Replacing residues in a minibinder against Aln g 1

The target was Aln g 1, a major pollen allergen. Its binding site ran along a long helix near the C-terminus and took in neighbouring loops, offering a mix of hydrophobic and polar side chains.

Target sequence: MGTKKISQHLETMVSPSRLFKILITESQEVLPKFKNLIKSVEIVQGHEIAAGCVVKTTFPDGAPFKFMTHRIDAIDNENYMCNYTLIDGDVLGEKVEKVCYEIKLEASANGGCKIKLDIEYHSKGDAEITNKETEMGTEQALRLYKAYEEYIIAHPSIFT

The starting point was a helical minibinder of 93 residues: GDKKERLKEKMNKLFDMIEDFLKDDDDDDDDEDDIELLLLLKKVFFAESPVNFYFVFSDNSSDDLLDKMDNYIDDIMDDFDDFYEKKKKKKKR

Here is the predicted structure of the unmutated complex.
């Protein structure tokens, strides 16, 4: 059983409290207005985003994946830290047992924050997850994140 | 192969569309349409996290998976075009 670890460090002018709400605590409030993207998002264990809660995302028929299920392992709203795990779903494929995330936001003197994102892929058996397999996905996810960040900065009234 | 490269190009086009829209909306008159865009981006970012992108481009990707992802991205681009055209009609009226 092996692991593949990826660490990312980012900086933003978005405050840590605002970014943590957007990414972590209020992330499930987007309900299925765009049914071609997401069929449903459901807290299947617990009542809210808190340690121990389980969230199931279901994709529409014909999507490349059918569902994914995340568990919040730990959340610290005061220090802007969250550990969550992708524990189930066909998005895991045949090589990956689970994916563990740790995100931590640290306030910057300029009012923004520093972002640390640690990702651990836990492979099944002797399977190996390579740098080649992760490079394109990492690049595209970062680009999407930067677009999202630009929108948040341009719209200061959202998630305040 | 060729399908992965075409998919990469399509994803880059989608991101170009999003970036261009953000530049055009500096003087946004309708906060409701901007909230709809934010909700779309939030869903795409959260649901299509780095994990999902990793598996599409792995060596084990099948042609069927790549075709499904290609169609899924087309659907996202269509939703975004519809959102953009709807917003443009409101501003022109």
């Amino acid at each position: 059983m092996g692991t593949k670890k990826i660490s990312q460090h980012l900086e933003t002018m978005v405050s840590p409290s605002r970014l943590f709400k957007i990414l972590i605590t209020e992330s499930q409030e987007v309900l299925p207005k765009f049914k071609n993207l997401i069929k449903s998002v459901e807290i299947v264990q617990g009542h809210e985003i808190a340690a121990g809660c389980v969230v199931k995302t279901t994709f529409p028929d014909g999507a490349p994946f059918k569902f994914m299920t995340h568990r919040i392992d730990a959340i610290d709203n005061e220090n802007y830290m969250c550990n969550y795990t992708l524990i189930d779903g066909d998005v895991l494929g045949e090589k990956v047992e689970k994916v563990c995330y740790e995100i931590k936001l640290e306030a910057s003197a300029n009012g923004g924050c520093k972002i640390k994102l640690d990702i651990e892929y836990h492979s099944k058996g002797d399977a190996e997850i390579t740098n080649k397999e992760t490079e394109m996905g990492t690049e595209q996810a970062l680009r999407l994140y930067k677009a999202y960040e630009e929108y948040i900065i341009a719209h200061p009234s959202i998630f305040t | 192969g060729d399908k992965k490269e075409r998919l990469k190009e399509k994803m880059n086009k989608l991101f170009d569309m999003i970036e261009d829209f953000l530049k055009d909306d500096d003087d946004d008159d309708d906060d409701e349409d901007d909230i709809e865009l934010l909700l779309l981006l939030k869903k795409v970012f959260f649901a299509e996290s780095p994990v999902n992108f990793y598996f599409v481009f792995s060596d084990n990707s099948s042609d069927d998976l790549l075709d499904k992802m290609d169609n899924y991205i087309d659907d996202i681009m269509d939703d975004f075009d519809d959102f953009y055209e709807k917003k443009k009609k409101k501003k022109k009226r």

All structures here were predicted, and every outcome was computed from their interfaces rather than measured. Each design was made from the working design, the best so far, and compared with it.

The replacement K42→D, in the binder's second helix, ranked lower. Lysine had hydrogen-bonded to the backbone of target E26 and rested against S27 and Y148, whereas the aspartate variant could not be placed reliably on the target. A short, negative side chain probably could not supply lysine's reach or its hydrogen-bond donor.

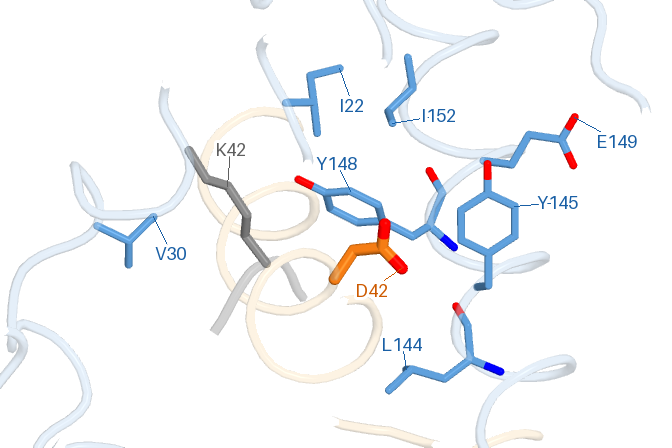
K42→D is overlaid on the earlier pose near target I22, V30 and Y148, with the old side chain gray, the new one orange and target residues blue. Throughout, dashed lines are the polar contacts of just the one model drawn; the discussion ignores those that don't recur across predictions.

L37→F, in the same helix, gave a predicted gain. Both side chains lay against target Y151, but the binder shifted: its F45 reached target Y148, and its Y54 traded T138 for V96. An aromatic ring may have suited the tyrosine surface better. This became the working design.

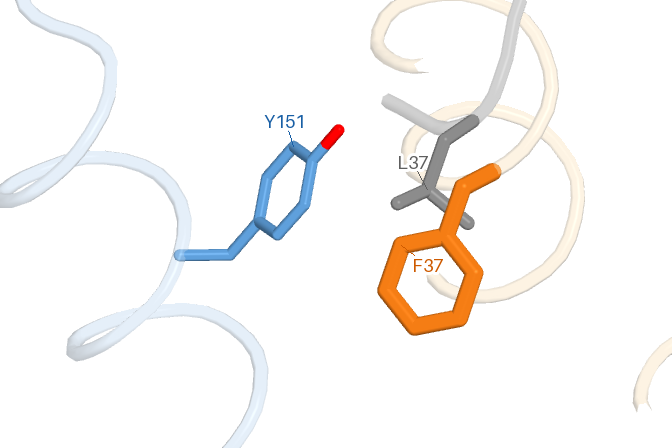
L37→F is shown beside target Y151.

With F15→L in the first helix, the predicted effect was positive. Leucine kept all of phenylalanine's partners, target Q140, R143 and L144. Elsewhere, binder F46 picked up target P64 and F65, while L39 and L41 each lost a contact. The smaller side chain may have let the helices settle differently, and it was carried forward.

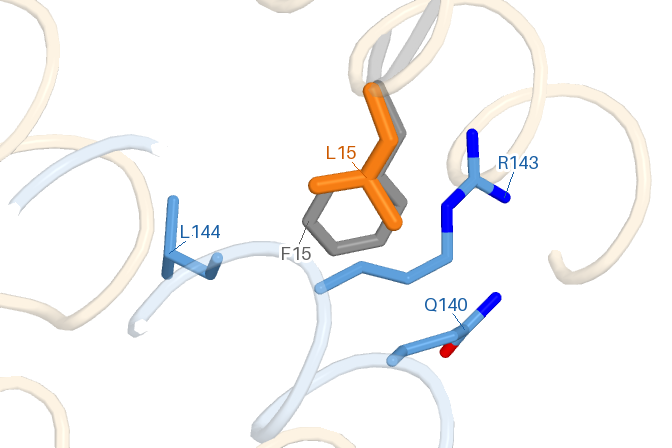
F15→L is shown with target Q140, R143 and L144.

V51→I, in the third helix, was expected to reduce affinity. Valine had touched target L117, but isoleucine found no consistent partner. The binder moved, and its F37 and D34 lost their packing against target Y151 and H155. The extra carbon may have been hard to accommodate, so valine stayed.

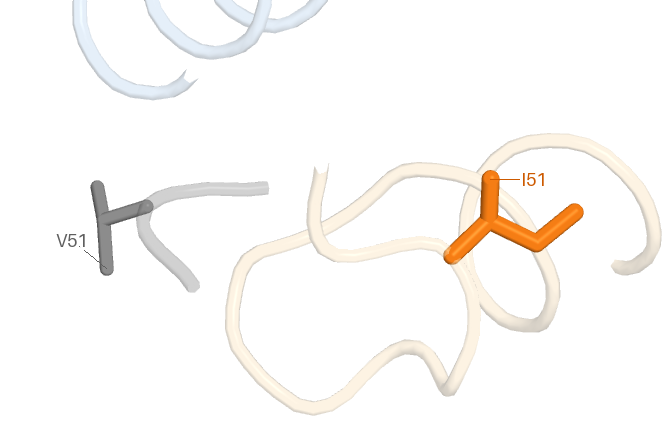
V51→I is shown with the old binder overlaid on the new pose and no target residue near enough to draw.

The design with F45→Y, in the second helix, was less likely to bind, by the model. Phenylalanine had sat against target L144 and Y148; tyrosine kept only L144, and the pose changed. This greasy patch probably offered little to a hydroxyl group.

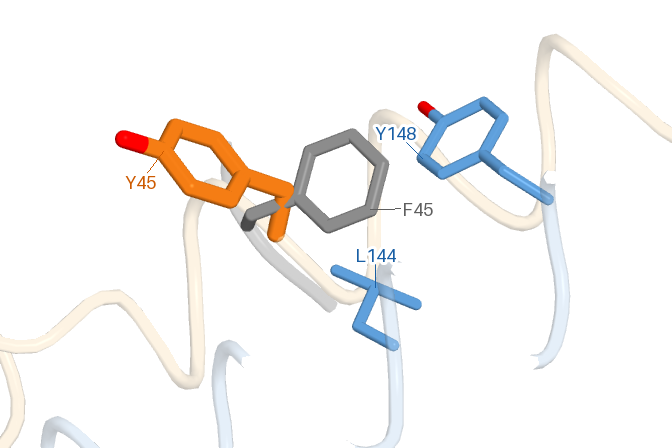
F45→Y is shown with target L144 and Y148.

Combining F37→N, L39→F and F45→W in the second helix with L65→I in the fourth produced a large predicted loss. No dependable pose emerged. The original residues had covered target Y151, F34, L144 with Y148, and P64 with F65, respectively. Removing one ring and enlarging another could both have hurt, but no single replacement could be blamed.

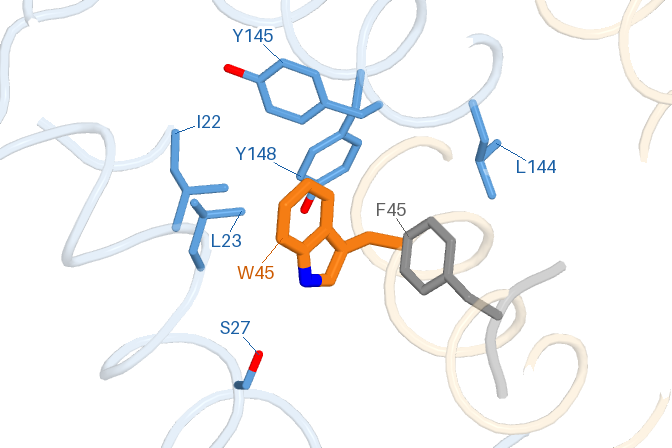
F45→W is overlaid on the earlier pose among target residues including L144, Y145 and Y148.

D34→R and I35→M in the second helix, F53→M in the third and N60→D in a loop together ranked far lower. Arginine gave up aspartate's hydrogen bonds to target Y151 and H155 and formed one to S157. M53 touched target M136 and G137, losing the ring's contacts with Q140, A141 and L144. Position 35 still had no regular partner, and position 60 stayed against target K95. The changes at 34 and 53 were plausible causes, though neither was isolated.

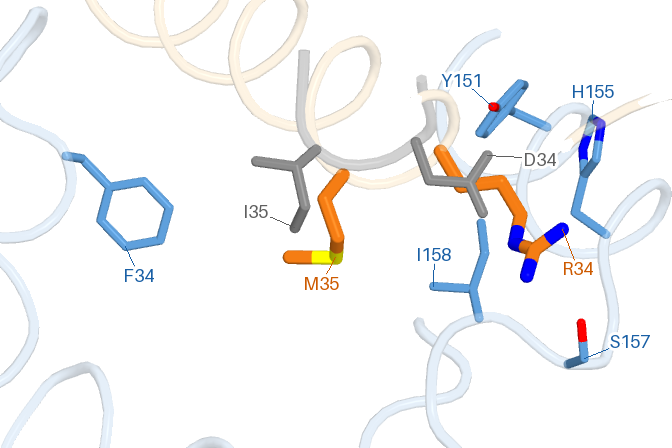
D34→R and I35→M are shown near target Y151, H155, S157 and I158.

A design carrying L22→V in the first helix, F45→M in the second, E48→F in the following loop and V56→I in the third was more likely to bind, by the model. In a shifted pose, V22 kept target E150 and Y151 but left A147, and M45 retained L144 and Y148. Position 48 moved from target M68 to Q140 and L144, while position 56 lost Y121. Binder V51 gained target L86 and V91. Better hydrophobic fit may have helped, but the credit belonged to the set, and all four entered the working design.

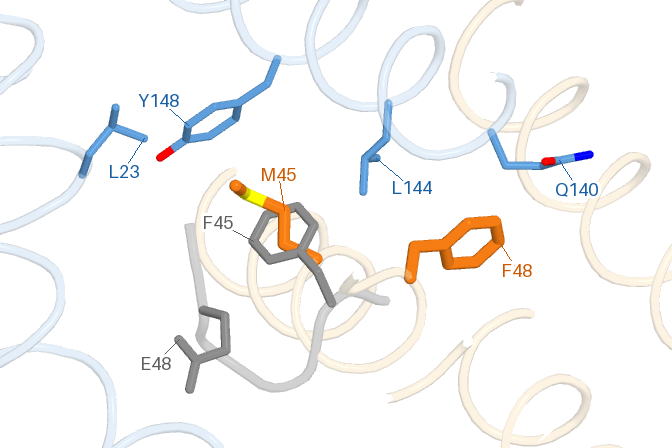
E48→F and F45→M are shown near target L23, Q140, L144 and Y148, with the old binder overlaid on the new pose.

For K42→H, the predicted effect was strongly negative. Lysine by then lay against target V30 and F34. Histidine kept F34 and hydrogen-bonded to Y148, but binder V51 lost target L86 and V91, and F55 lost D90. As with aspartate, the result suggested that lysine's length or positive charge mattered here.

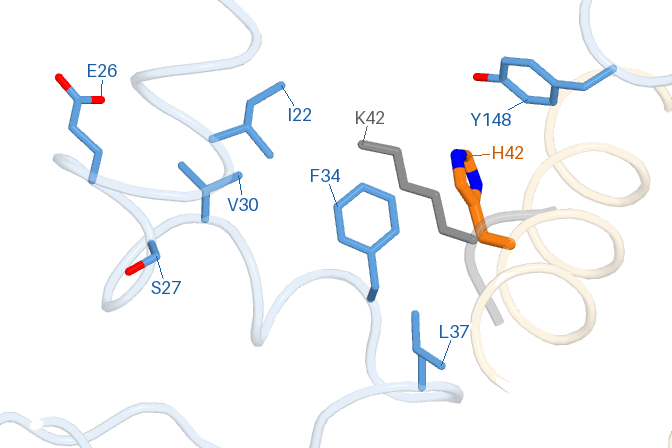
K42→H is shown among target residues including V30, F34 and Y148.

F53→Y left the ranking about the same. The third-helix ring still met target M136 and G137 but no longer Q140, and contacts were both gained and lost elsewhere. A hydroxyl seemed tolerable here, unlike at position 45, but phenylalanine was retained.

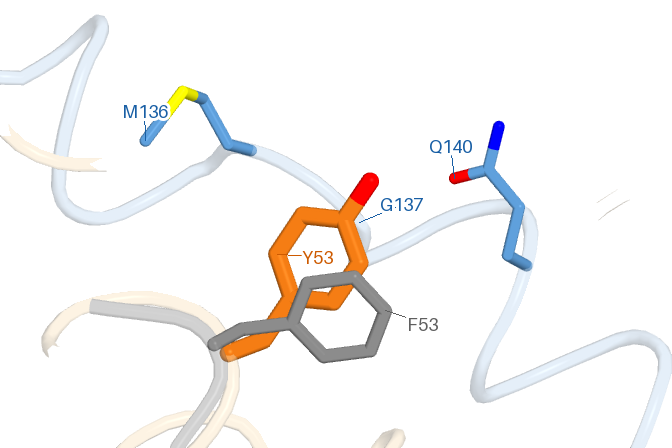
F53→Y is shown with target M136, G137 and Q140.

V44→H, in the second helix, was also roughly neutral in the prediction. Histidine kept valine's contact with target L144 and added L37, while binder L39 and K42 lost target F34. These changes may have cancelled out, and the working design kept valine.

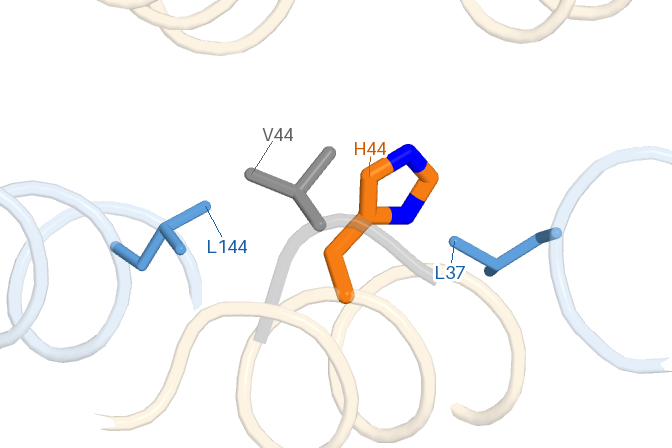
V44→H is shown with target L37 and L144.

L39→N, in that same helix, was expected to enhance affinity. Leucine had leaned on target V30 and F34, whereas asparagine made no lasting contact. Binder D25, I35 and E36 gained target Y151, I158 and F34, respectively, though other contacts disappeared. A smaller, polar residue may have freed its neighbours to fit better, but the contacts did not settle the reason. The replacement was kept.

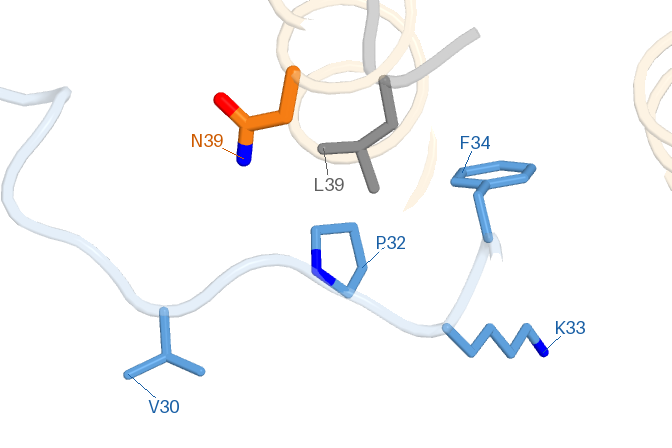
L39→N is shown near target V30, P32, K33 and F34.

A large predicted loss followed P50→G in the third helix. Proline had rested on target A141, while glycine only grazed F65 and V91. The binder shifted, pulling its V22 and D25 off target Y151 and its D27 off H155. Proline's rigid ring may have held the start of this helix in position.

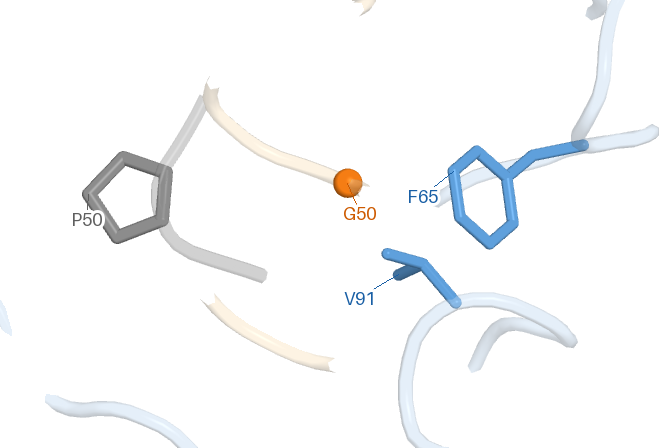
P50→G is shown near target F65 and V91, with the old binder overlaid on the new pose.

The design with L15→S, V44→W, A47→K and P50→L, spanning the first three helices, ranked much lower. Serine hydrogen-bonded to target Q140 but lost L144, and tryptophan, despite its bulk, lost L37 and only brushed L144. K47 met target L37, which alanine had scarcely reached, and L50 left A141 for F59 and F65. The pose moved, and binder K42 lost a hydrogen bond to the backbone of target I22. The outcome fitted a role for proline, without separating it from the other replacements.

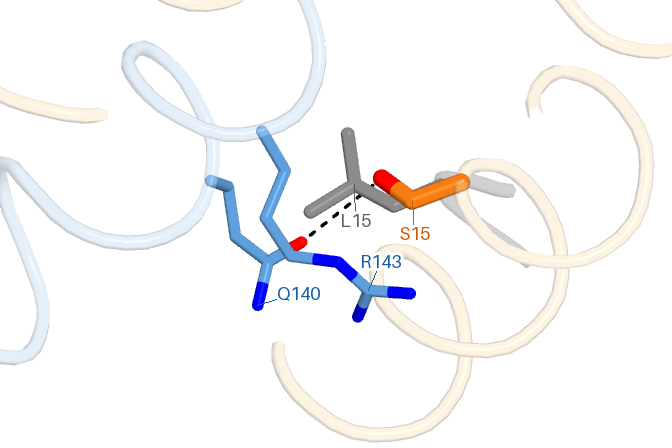
L15→S is shown with target Q140 and R143, with the old binder overlaid on the new pose.

F57→K, in the third helix, had a negative predicted effect. Lysine lay against target M136, which phenylalanine had hardly contacted, but binder F46, N52 and F53 lost target F59, M68 and Q140, respectively. The ring may have supported the binder's own structure more than the interface.

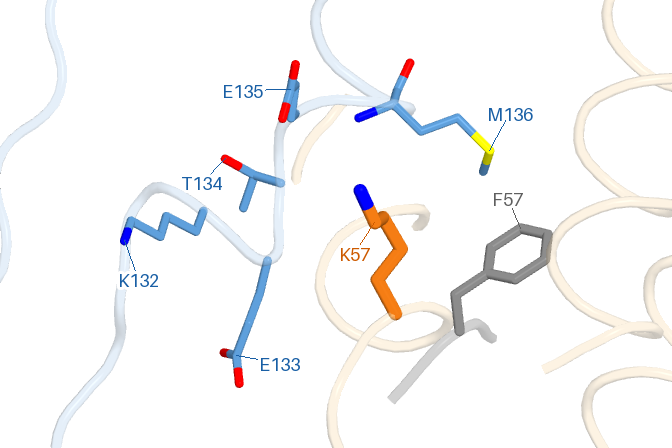
F57→K is shown beside target residues K132 to M136.

The best design overall was the one completed by L39→N, which also carried F15→L, L22→V, L37→F, F45→M, E48→F and V56→I. It ranked far higher than the start and had a confidently predicted interface.

Its sequence was: GDKKERLKEKMNKLLDMIEDFVKDDDDDDDDEDDIEFLNLLKKVMFAFSPVNFYFIFSDNSSDDLLDKMDNYIDDIMDDFDDFYEKKKKKKKR

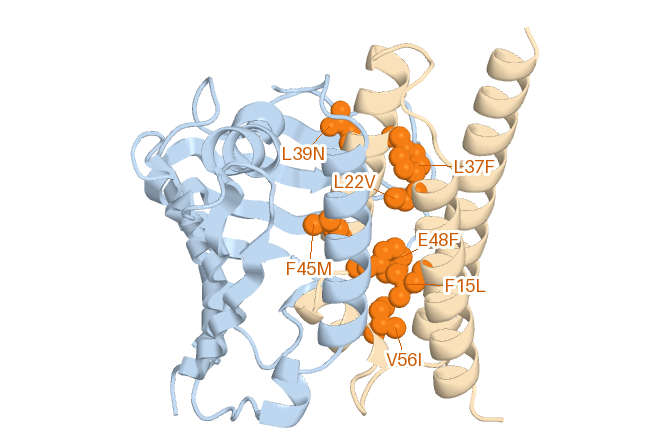
The final complex is shown with the target pale blue, the binder pale orange and the side chains that differ from the start as orange spheres.

For this target, the predictions favored hydrophobic side chains along the long helix: leucine at binder position 15 against target L144, phenylalanine at 37 against Y151, and methionine or phenylalanine at 45 against L144 and Y148. Binder L38 and L41 filled out that surface, while F46, F55, M69 and Y72 covered the target region from T57 to H70. Polar contacts framed these patches, with binder D16 and E19 pairing with target R143, and D25 and D34 hydrogen-bonding to Y151.

The predictions also favored lysine at 42, proline at 50, valine at 51, phenylalanine at 57 and asparagine over leucine at 39, with either phenylalanine or tyrosine at 53. They argued against shorter side chains at 42, a hydroxyl at 45, glycine at 50, added bulk at 51 and lysine at 57, even where a replacement made a new contact of its own.